# Tuning a minibinder against CsgH

The target is CsgH, a curli-like amyloid fiber formation chaperone from Rhodocyclales.

Target sequence: MKSVGDYSMYVPWWGYALIMLLAGVGDAMAASSGVRVWAEVTRDGNRWTVAPHVAADAGRVLRYEMSTSKEGPSGRSSTRQGGRVVTQGDAARPLATVQIELGGHDHCKVAVRVLDGDVPVGDLSLQLPD

Starting binder sequence: DTKPSAKVEIKVSGKNLKITIEVDVNGKKDSLTLPSNLEKFESAEVTFELPAGGKYVTFTFSFVYDKKKKILTLKVEIKQ

Computed backbone of the complex, before any changes:
């Protein structure tokens, strides 16, 4: 399947967002102390959005991988996303974003790794609902 | 009998990429959305396992973006 262009705006439907920032600081990776990783987590009803971000000295090219694993009565799902980001100093750069539905008794684990070449320089993990 | 279905919506606007996946097995549904950016995105894999009559139906979606050719490739597998 493919899509060419975007012809419509989604009509935003949102509940009330409570932002909990979970900052992943790679203290165990003190040699990479200039890399800060954290996630914005928002919720609209049963729809959860997890948006990890990174900040580091400008001009660094970092690789990232974001994994999610959801389990619950409705079934299971998992994702793995990967890419590269160029840092912009103190300006936060989003890495990857996932929006998932969590019903009652569903739970989800989220993990993010950030690498400089093959060297881990930051990570973050969290569980939903918190 | 079991009738699995999947819908994948890929929207591109400038450099913004949004992938929405919906899966359905006999009325049991799940979905997720991957908002992203073509400057950063390289690949994603998404798996759903939905129950159907004592078994699971597995949906696997694989996305790979070739920045040089500006081609996004999607592979879909549904296994019962």
């Amino acid at each position: 399947m493919k899509s060419v262009g975007d012809y419509s705006m989604y009509v935003p439907w949102w509940g009330y967002a409570l932002i909990m920032l979970l900052a992943g600081v790679g203290d165990a990776m003190a040699a990479s102390s200039g890399v800060r990783v954290w996630a914005e987590v928002t919720r609209d009803g049963n729809r959860w959005t997890v948006a990890p971000h990174v900040a580091a000295d400008a001009g660094r090219v970092l690789r990232y991988e974001m994994s999610t694993s959801k389990e619950g009565p409705s079934g299971r799902s998992s994702t793995r996303q990967g890419g590269r980001v160029v840092t912009q100093g103190d300006a936060a750069r989003p890495l990857a974003t996932v929006q998932i539905e969590l019903g009652g008794h569903d739970h989800c684990k989220v993990a993010v790794r950030v690498l400089d070449g093959d060297v881990p320089v930051g990570d973050l993990s969290l569980q939903l609902p918190d | 009998d079991t009738k699995p279905s999947a819908k994948v919506e890929i929207k591109v606007s400038g450099k913004n990429l949004k992938i929405t996946i919906e899966v359905d097995v006999n009325g049991k549904k799940d979905s997720l959305t991957l908002p992203s950016n073509l400057e950063k995105f390289e690949s994603a894999e998404v798996t759903f396992e939905l129950p159907a009559g004592g078994k699971y139906v597995t949906f696997t979606f694989s996305f790979v973006y070739d920045k040089k050719k500006k081609i996004l490739t999607l592979k879909v597998e549904i296994k019962q």

Every structure and effect on binding here is a computer prediction, not a measurement.

## Trial 1: Positions 40 and 44

Problem: What do p.Lys40Phe, in a binder loop, and p.Ala44Val, in its strand 4, do?

Solution: Predicted binding is reduced. Phe40 removes a like-charge encounter with target Arg93 but loses lysine's hydrogen bond to the target Pro94 backbone and its packing on Arg84. Val44 rests on target Gln81, as alanine does. The ring may fit poorly, though neither mutation is tested alone. Only improvements carry forward, so the starting design remains the baseline.

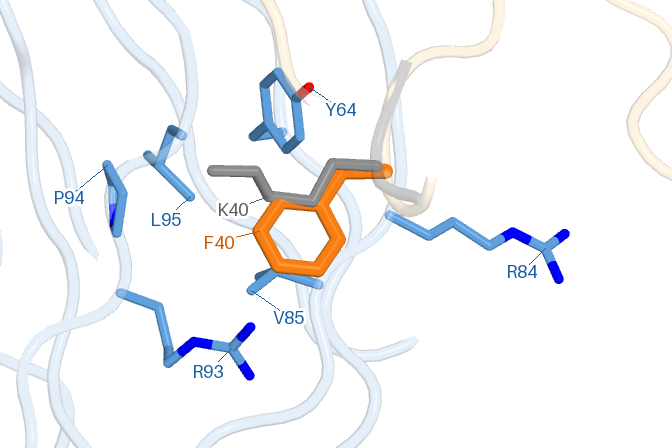
p.Lys40Phe near target Tyr64, Val85 and Arg93, with the old side chain gray, the new one orange and target residues blue. Only one of the repeated predictions is pictured each time, with dashes for its possible hydrogen bonds; the description keeps to bonds found in a majority of the models.

## Trial 2: Position 10

Problem: How does p.Ile10Tyr, in binder strand 1, fare?

Solution: Predicted binding is unchanged. The binder shifts, but neither side chain holds a lasting contact with the target.

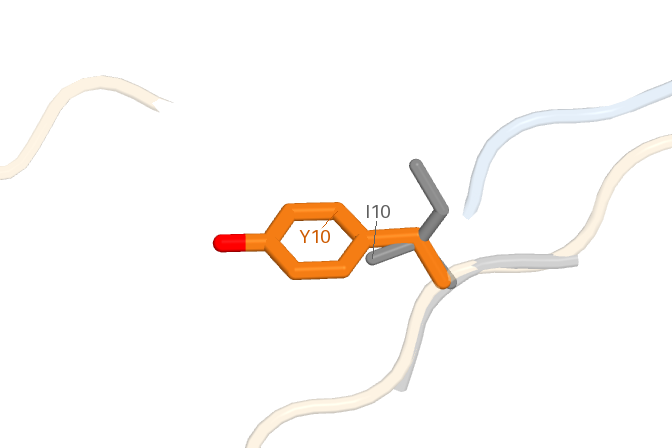
p.Ile10Tyr, with no target residue close enough to draw.

## Trial 3: Positions 42, 43 and 45

Problem: What follows from p.Glu42Lys, p.Ser43Lys and p.Glu45Asp, all in binder strand 4?

Solution: The predicted effect is negative. Backbone hydrogen bonds to target Gly82 and Arg80 survive, but Lys42 replaces a salt bridge to target Arg84 with a like-charge pairing, and the shorter Asp45 loses the bridge to Arg80. The binder also moves, pulling its Lys40 off target Tyr64 and Val85. Added positive charge plausibly suits this arginine-rich strand poorly.

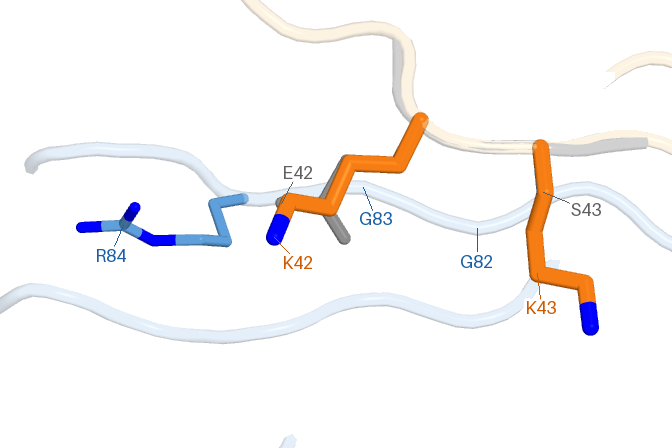
p.Glu42Lys and p.Ser43Lys beside target Gly82, Gly83 and Arg84.

## Trial 4: Position 9

Problem: What does p.Glu9Ile do in binder strand 1?

Solution: Predicted binding holds steady. Glutamate has no persistent partner, and isoleucine only grazes target Tyr7 and Ser8, probably burying too little to matter.

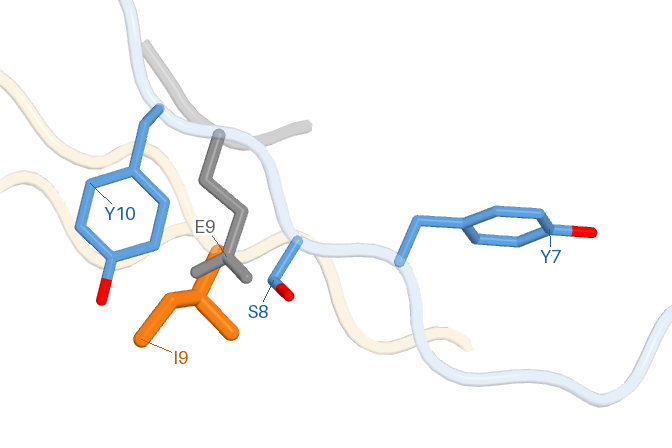
p.Glu9Ile near target Tyr7, Ser8 and Tyr10.

## Trial 5: Positions 18 and 40

Problem: How does the binder respond to p.Lys18Arg in strand 2 and p.Lys40Ile in the loop?

Solution: Predicted binding is improved, and both mutations enter the baseline. Ile40 keeps the backbone bond to target Arg84 and packs against Tyr64, Arg84, Val85 and now Leu95. It gives up the Pro94 hydrogen bond but puts no positive charge beside Arg93. This largely nonpolar patch may prefer a branched aliphatic side chain to lysine or a bulky ring. In the shifted pose, position 18 also leaves the like-charged target Arg47, so credit remains open.

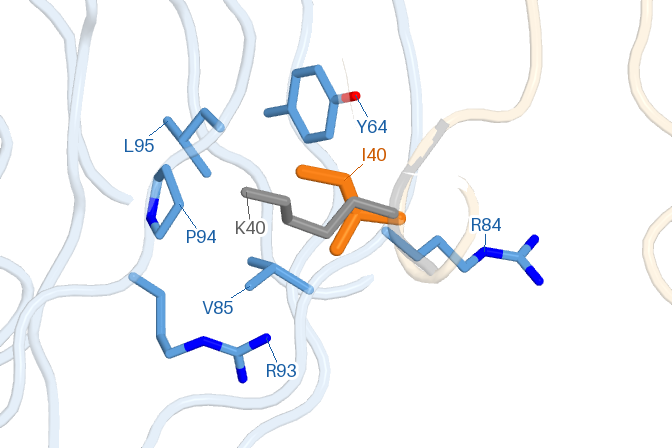
p.Lys40Ile among target Tyr64, Arg84, Val85 and Leu95.

## Trial 6: Positions 4, 48 and 78

Problem: What comes of p.Pro4Gln, p.Phe48Tyr and p.Ile78Ala, in binder strands 1, 4 and 6?

Solution: The predicted effect is neutral. Despite a shift in pose, Tyr48 lies against target Ser77 as phenylalanine does, while positions 4 and 78 have no regular partners.

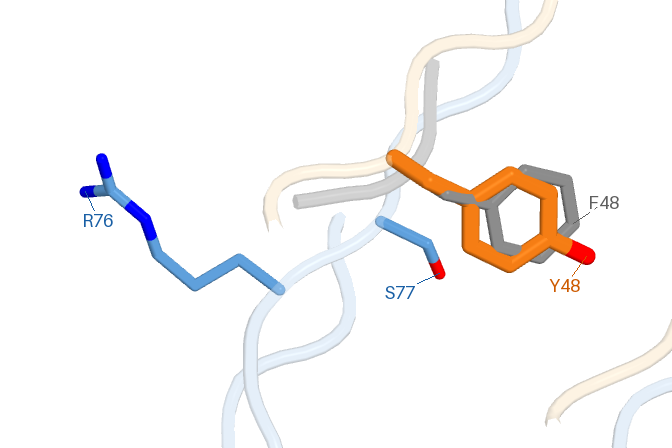
p.Phe48Tyr beside target Arg76 and Ser77.

## Trial 7: Position 78

Problem: Does p.Ile78Val, in binder strand 6, matter?

Solution: Predicted binding stays level. The binder repositions, but neither residue consistently reaches the target.

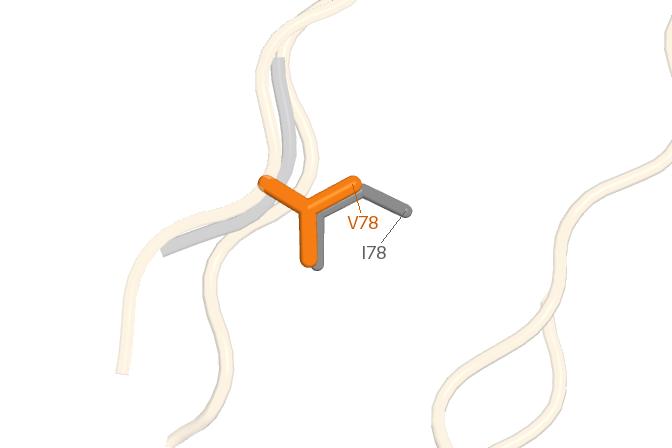
p.Ile78Val, with no target residue near enough to show.

## Trial 8: Positions 10 and 49

Problem: What happens with p.Ile10Ala in binder strand 1 and p.Glu49His in strand 4?

Solution: Predicted binding is unchanged. His49 loses the salt bridge to target Arg76 yet retains the backbone bond and packing there, suggesting that this bridge is dispensable. Position 10 remains off the interface.

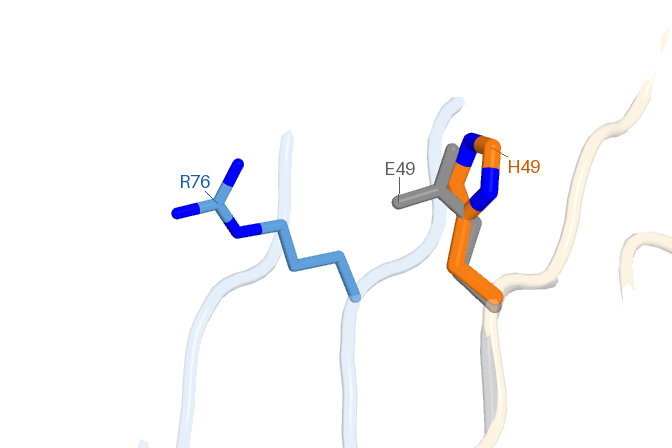
p.Glu49His beside target Arg76.

## Trial 9: Positions 45 and 50

Problem: How do p.Glu45Asn and p.Leu50Ala, both in binder strand 4, fare?

Solution: The predicted effect is neutral. In this baseline, Glu45 holds target Arg80 only through the backbone, which asparagine does too. Either residue at position 50 merely brushes target Ser74.

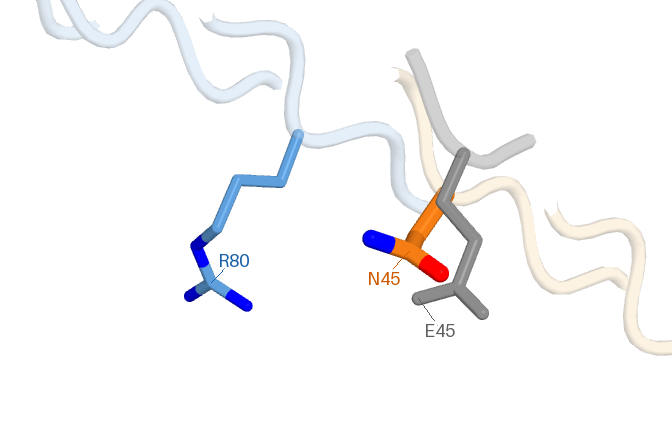
p.Glu45Asn beside target Arg80.

## Trial 10: Positions 43 and 75

Problem: What do p.Ser43Asp in binder strand 4 and p.Lys75Arg in strand 6 do?

Solution: Predicted binding is reduced. Asp43 keeps the backbone bond to target Gly82 and adds a salt bridge to Arg80. As the pose changes, Arg75 bridges to target Asp6, and binder Leu74 pairs with target Tyr7. These favorable-looking contacts do not explain the decline.

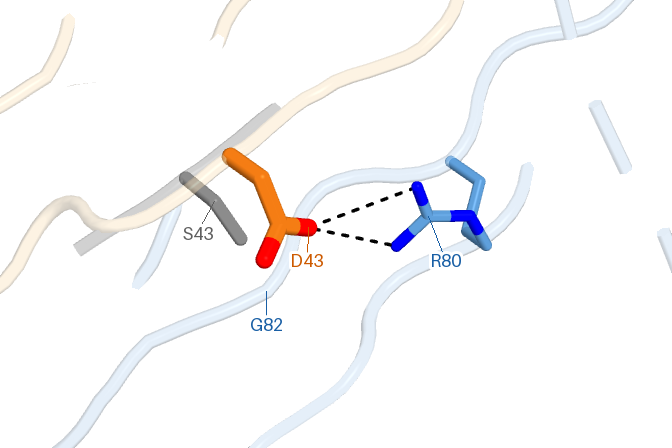
p.Ser43Asp near target Arg80 and Gly82.

## Trial 11: Position 56

Problem: What is the effect of p.Tyr56Gln in binder strand 5?

Solution: Predicted binding is unaffected. Tyrosine only skims target Arg76, so glutamine has little to lose. Binder Lys11 picks up a contact with target Trp14, to no evident benefit.

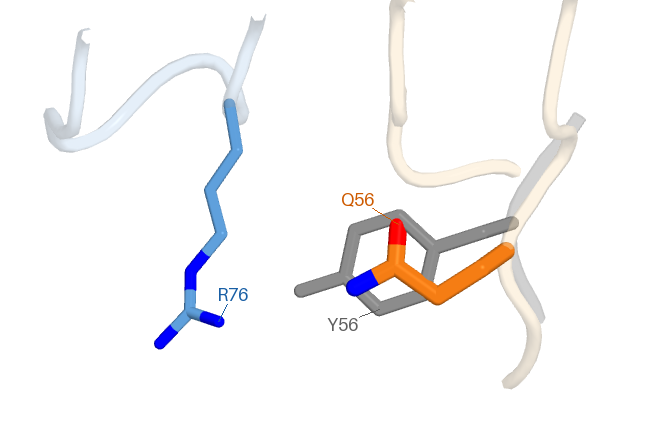
p.Tyr56Gln near target Arg76.

## Trial 12: Position 36

Problem: How does p.Ser36Asn, in binder strand 3, fare?

Solution: The predicted effect is positive, and Asn36 joins the baseline. Serine makes only glancing contact with target Tyr64, whereas asparagine hydrogen-bonds to target Gln81. Its longer side chain, which can both donate and accept hydrogen bonds, probably reaches that partner more readily.

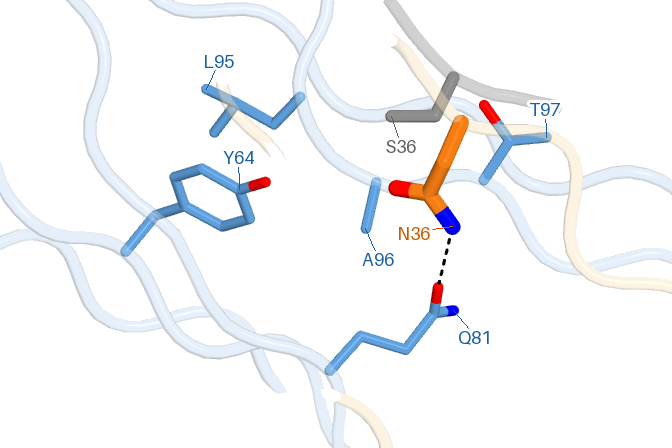
p.Ser36Asn near target Tyr64, Gln81 and Thr97.

## Trial 13: Position 18

Problem: What does the reversal p.Arg18Lys do in binder strand 2?

Solution: Predicted binding is unchanged. Neither residue has a stable target partner, which points to Ile40 as the likely source of the gain in trial 5.

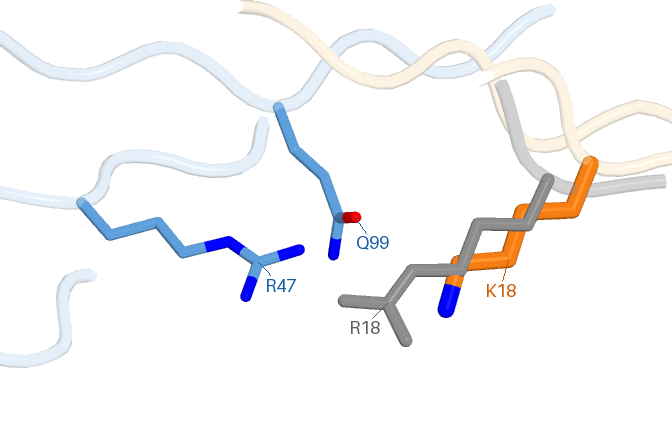
p.Arg18Lys with target Arg47 and Gln99.

## Trial 14: Positions 40 and 75

Problem: What follows from p.Ile40Val in the binder loop and p.Lys75Phe in strand 6?

Solution: Predicted binding holds steady. The pose shifts and Val40 loses target Leu95, but it still covers Tyr64, Arg84 and Val85, so a smaller branched residue seems sufficient. Position 75 stays clear of the target.

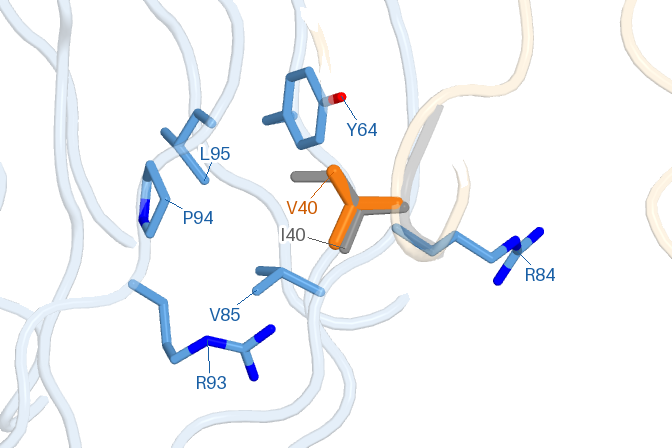
p.Ile40Val among target Tyr64, Arg84, Val85 and Leu95.

## Trial 15: Positions 4, 35 and 44

Problem: What do p.Pro4Ser, p.Pro35Ile and p.Ala44Val, in binder strands 1, 3 and 4, do together?

Solution: Predicted binding is improved, and all three carry forward. The contacts offer no clear reason: Ser4 has no steady partner, Val44 still meets target Gln81, and Ile35 keeps proline's backbone bond and packing with target Thr97 while losing Gln99. Binder Ile40 also loses target Leu95. Isoleucine and valine favor strand geometry, which proline tends to disrupt, so better-formed strands are one possible explanation.

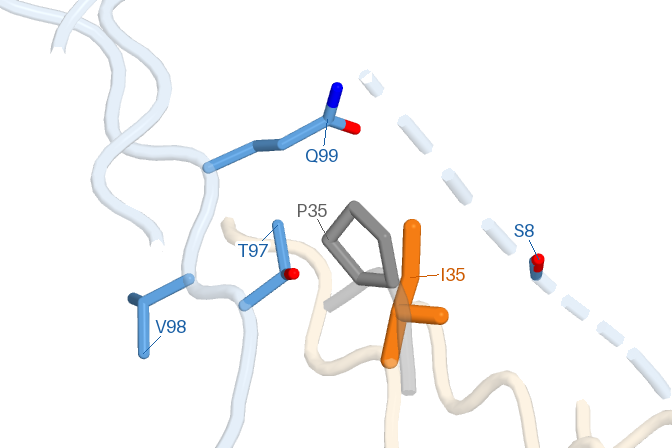
p.Pro35Ile beside target Thr97, Val98 and Gln99.

## Trial 16: Positions 35, 36 and 40

Problem: What happens when p.Ile35Pro, p.Asn36Ser and p.Ile40Lys restore the binder's original residues in strand 3 and the loop?

Solution: Predicted binding is sharply reduced. The binder shifts, Pro35 lacks the backbone bond to target Thr97, and Lys40 again sits near the positive target Arg93. Ser36 does hydrogen-bond to target Gln81, so that bond is not exclusive to asparagine. The three positions matter as a group, though their shares cannot be separated.

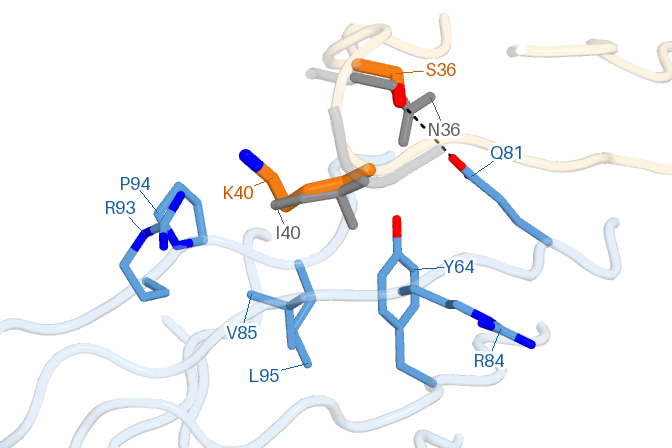
p.Ile40Lys and p.Asn36Ser near target Tyr64, Gln81 and Arg93.

## Trial 17: Positions 18 and 44

Problem: How do p.Arg18Lys in binder strand 2 and p.Val44Ala in strand 4 fare?

Solution: The predicted effect is neutral. Lys18 gives up only a faint touch on target Gln99, Ala44 still rests on target Gln81, and binder Ile40 regains target Leu95. This tolerance at position 44 suggests Ile35 as the main contributor in trial 15, and Phe40 as the liability in trial 1.

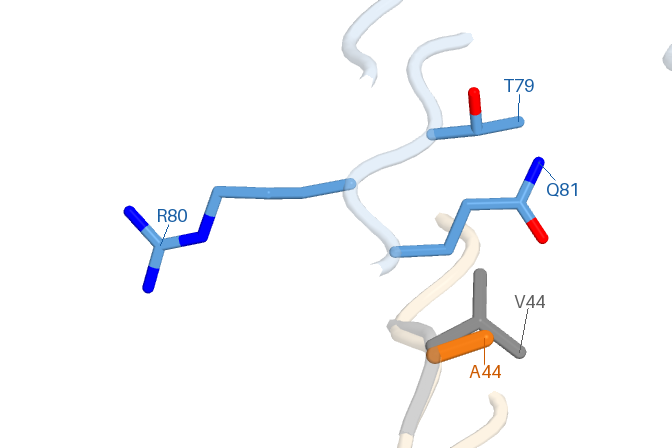
p.Val44Ala near target Thr79, Arg80 and Gln81.

## Trial 18: Positions 11, 35 and 47

Problem: What comes of p.Lys11Met, p.Ile35Leu and p.Thr47Leu, in binder strands 1, 3 and 4?

Solution: Predicted binding is unchanged. Although the pose moves, Leu35 preserves the backbone bond and packing with target Thr97, and Leu47 keeps the backbone bond to target Ser78. Position 11 has no lasting contact either way.

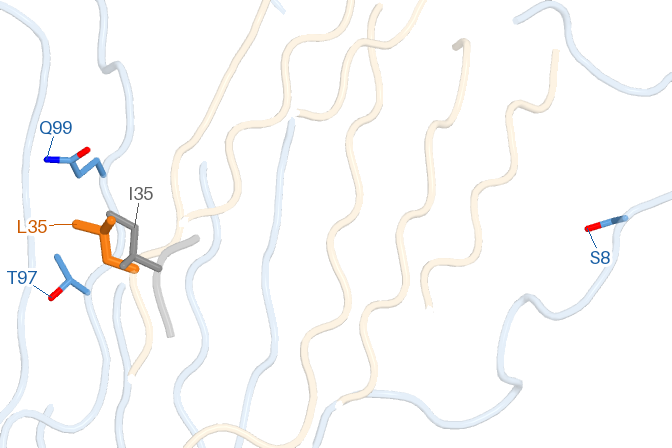
p.Ile35Leu near target Ser8, Thr97 and Gln99.

## What this target wants

The best design comes from trial 15 and carries p.Pro4Ser, p.Lys18Arg, p.Pro35Ile, p.Ser36Asn, p.Lys40Ile and p.Ala44Val. Its predicted binding is far better than the starting design's, and its modelled interface is confident.

Final binder sequence: DTKSSAKVEIKVSGKNLRITIEVDVNGKKDSLTLINNLEIFESVEVTFELPAGGKYVTFTFSFVYDKKKKILTLKVEIKQ

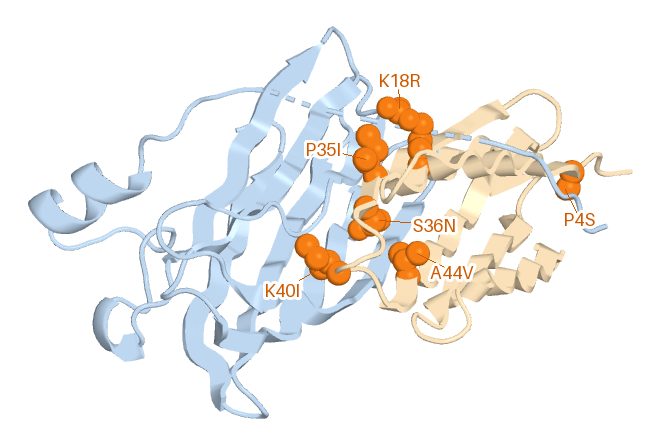
The final complex, with the target pale blue, the binder pale orange and side chains that differ from the start as orange spheres.

The predictions favor a binder that pairs backbone to backbone with two target strands. Binder residues 42 to 49 run along target Arg76 to Gly82, while Thr33 and Ile35 bond to target Gln99 and Thr97. Nonpolar binder side chains support this pairing: Leu32 and Val46 on target Thr79, Leu34 on Val98, and Phe48 on Ser77.

The preferred side chains are isoleucine or valine at binder position 40, against target Tyr64 and Val85; asparagine at 36, facing target Gln81; and isoleucine or leucine at 35. Alanine or valine serves at 44. Binder Glu42 and Asp30 form salt bridges to target Arg84 and Lys70 and are sensible to keep, though neither is tested alone. The charges at 45 and 49 appear optional.

The predictions argue against proline at 35, lysine or phenylalanine at 40, and added positive charge facing target Arg80 and Arg84, although that evidence comes from combined mutations. Extra salt bridges do not guarantee better predicted binding, and mutations away from the paired strands and the loop generally change little.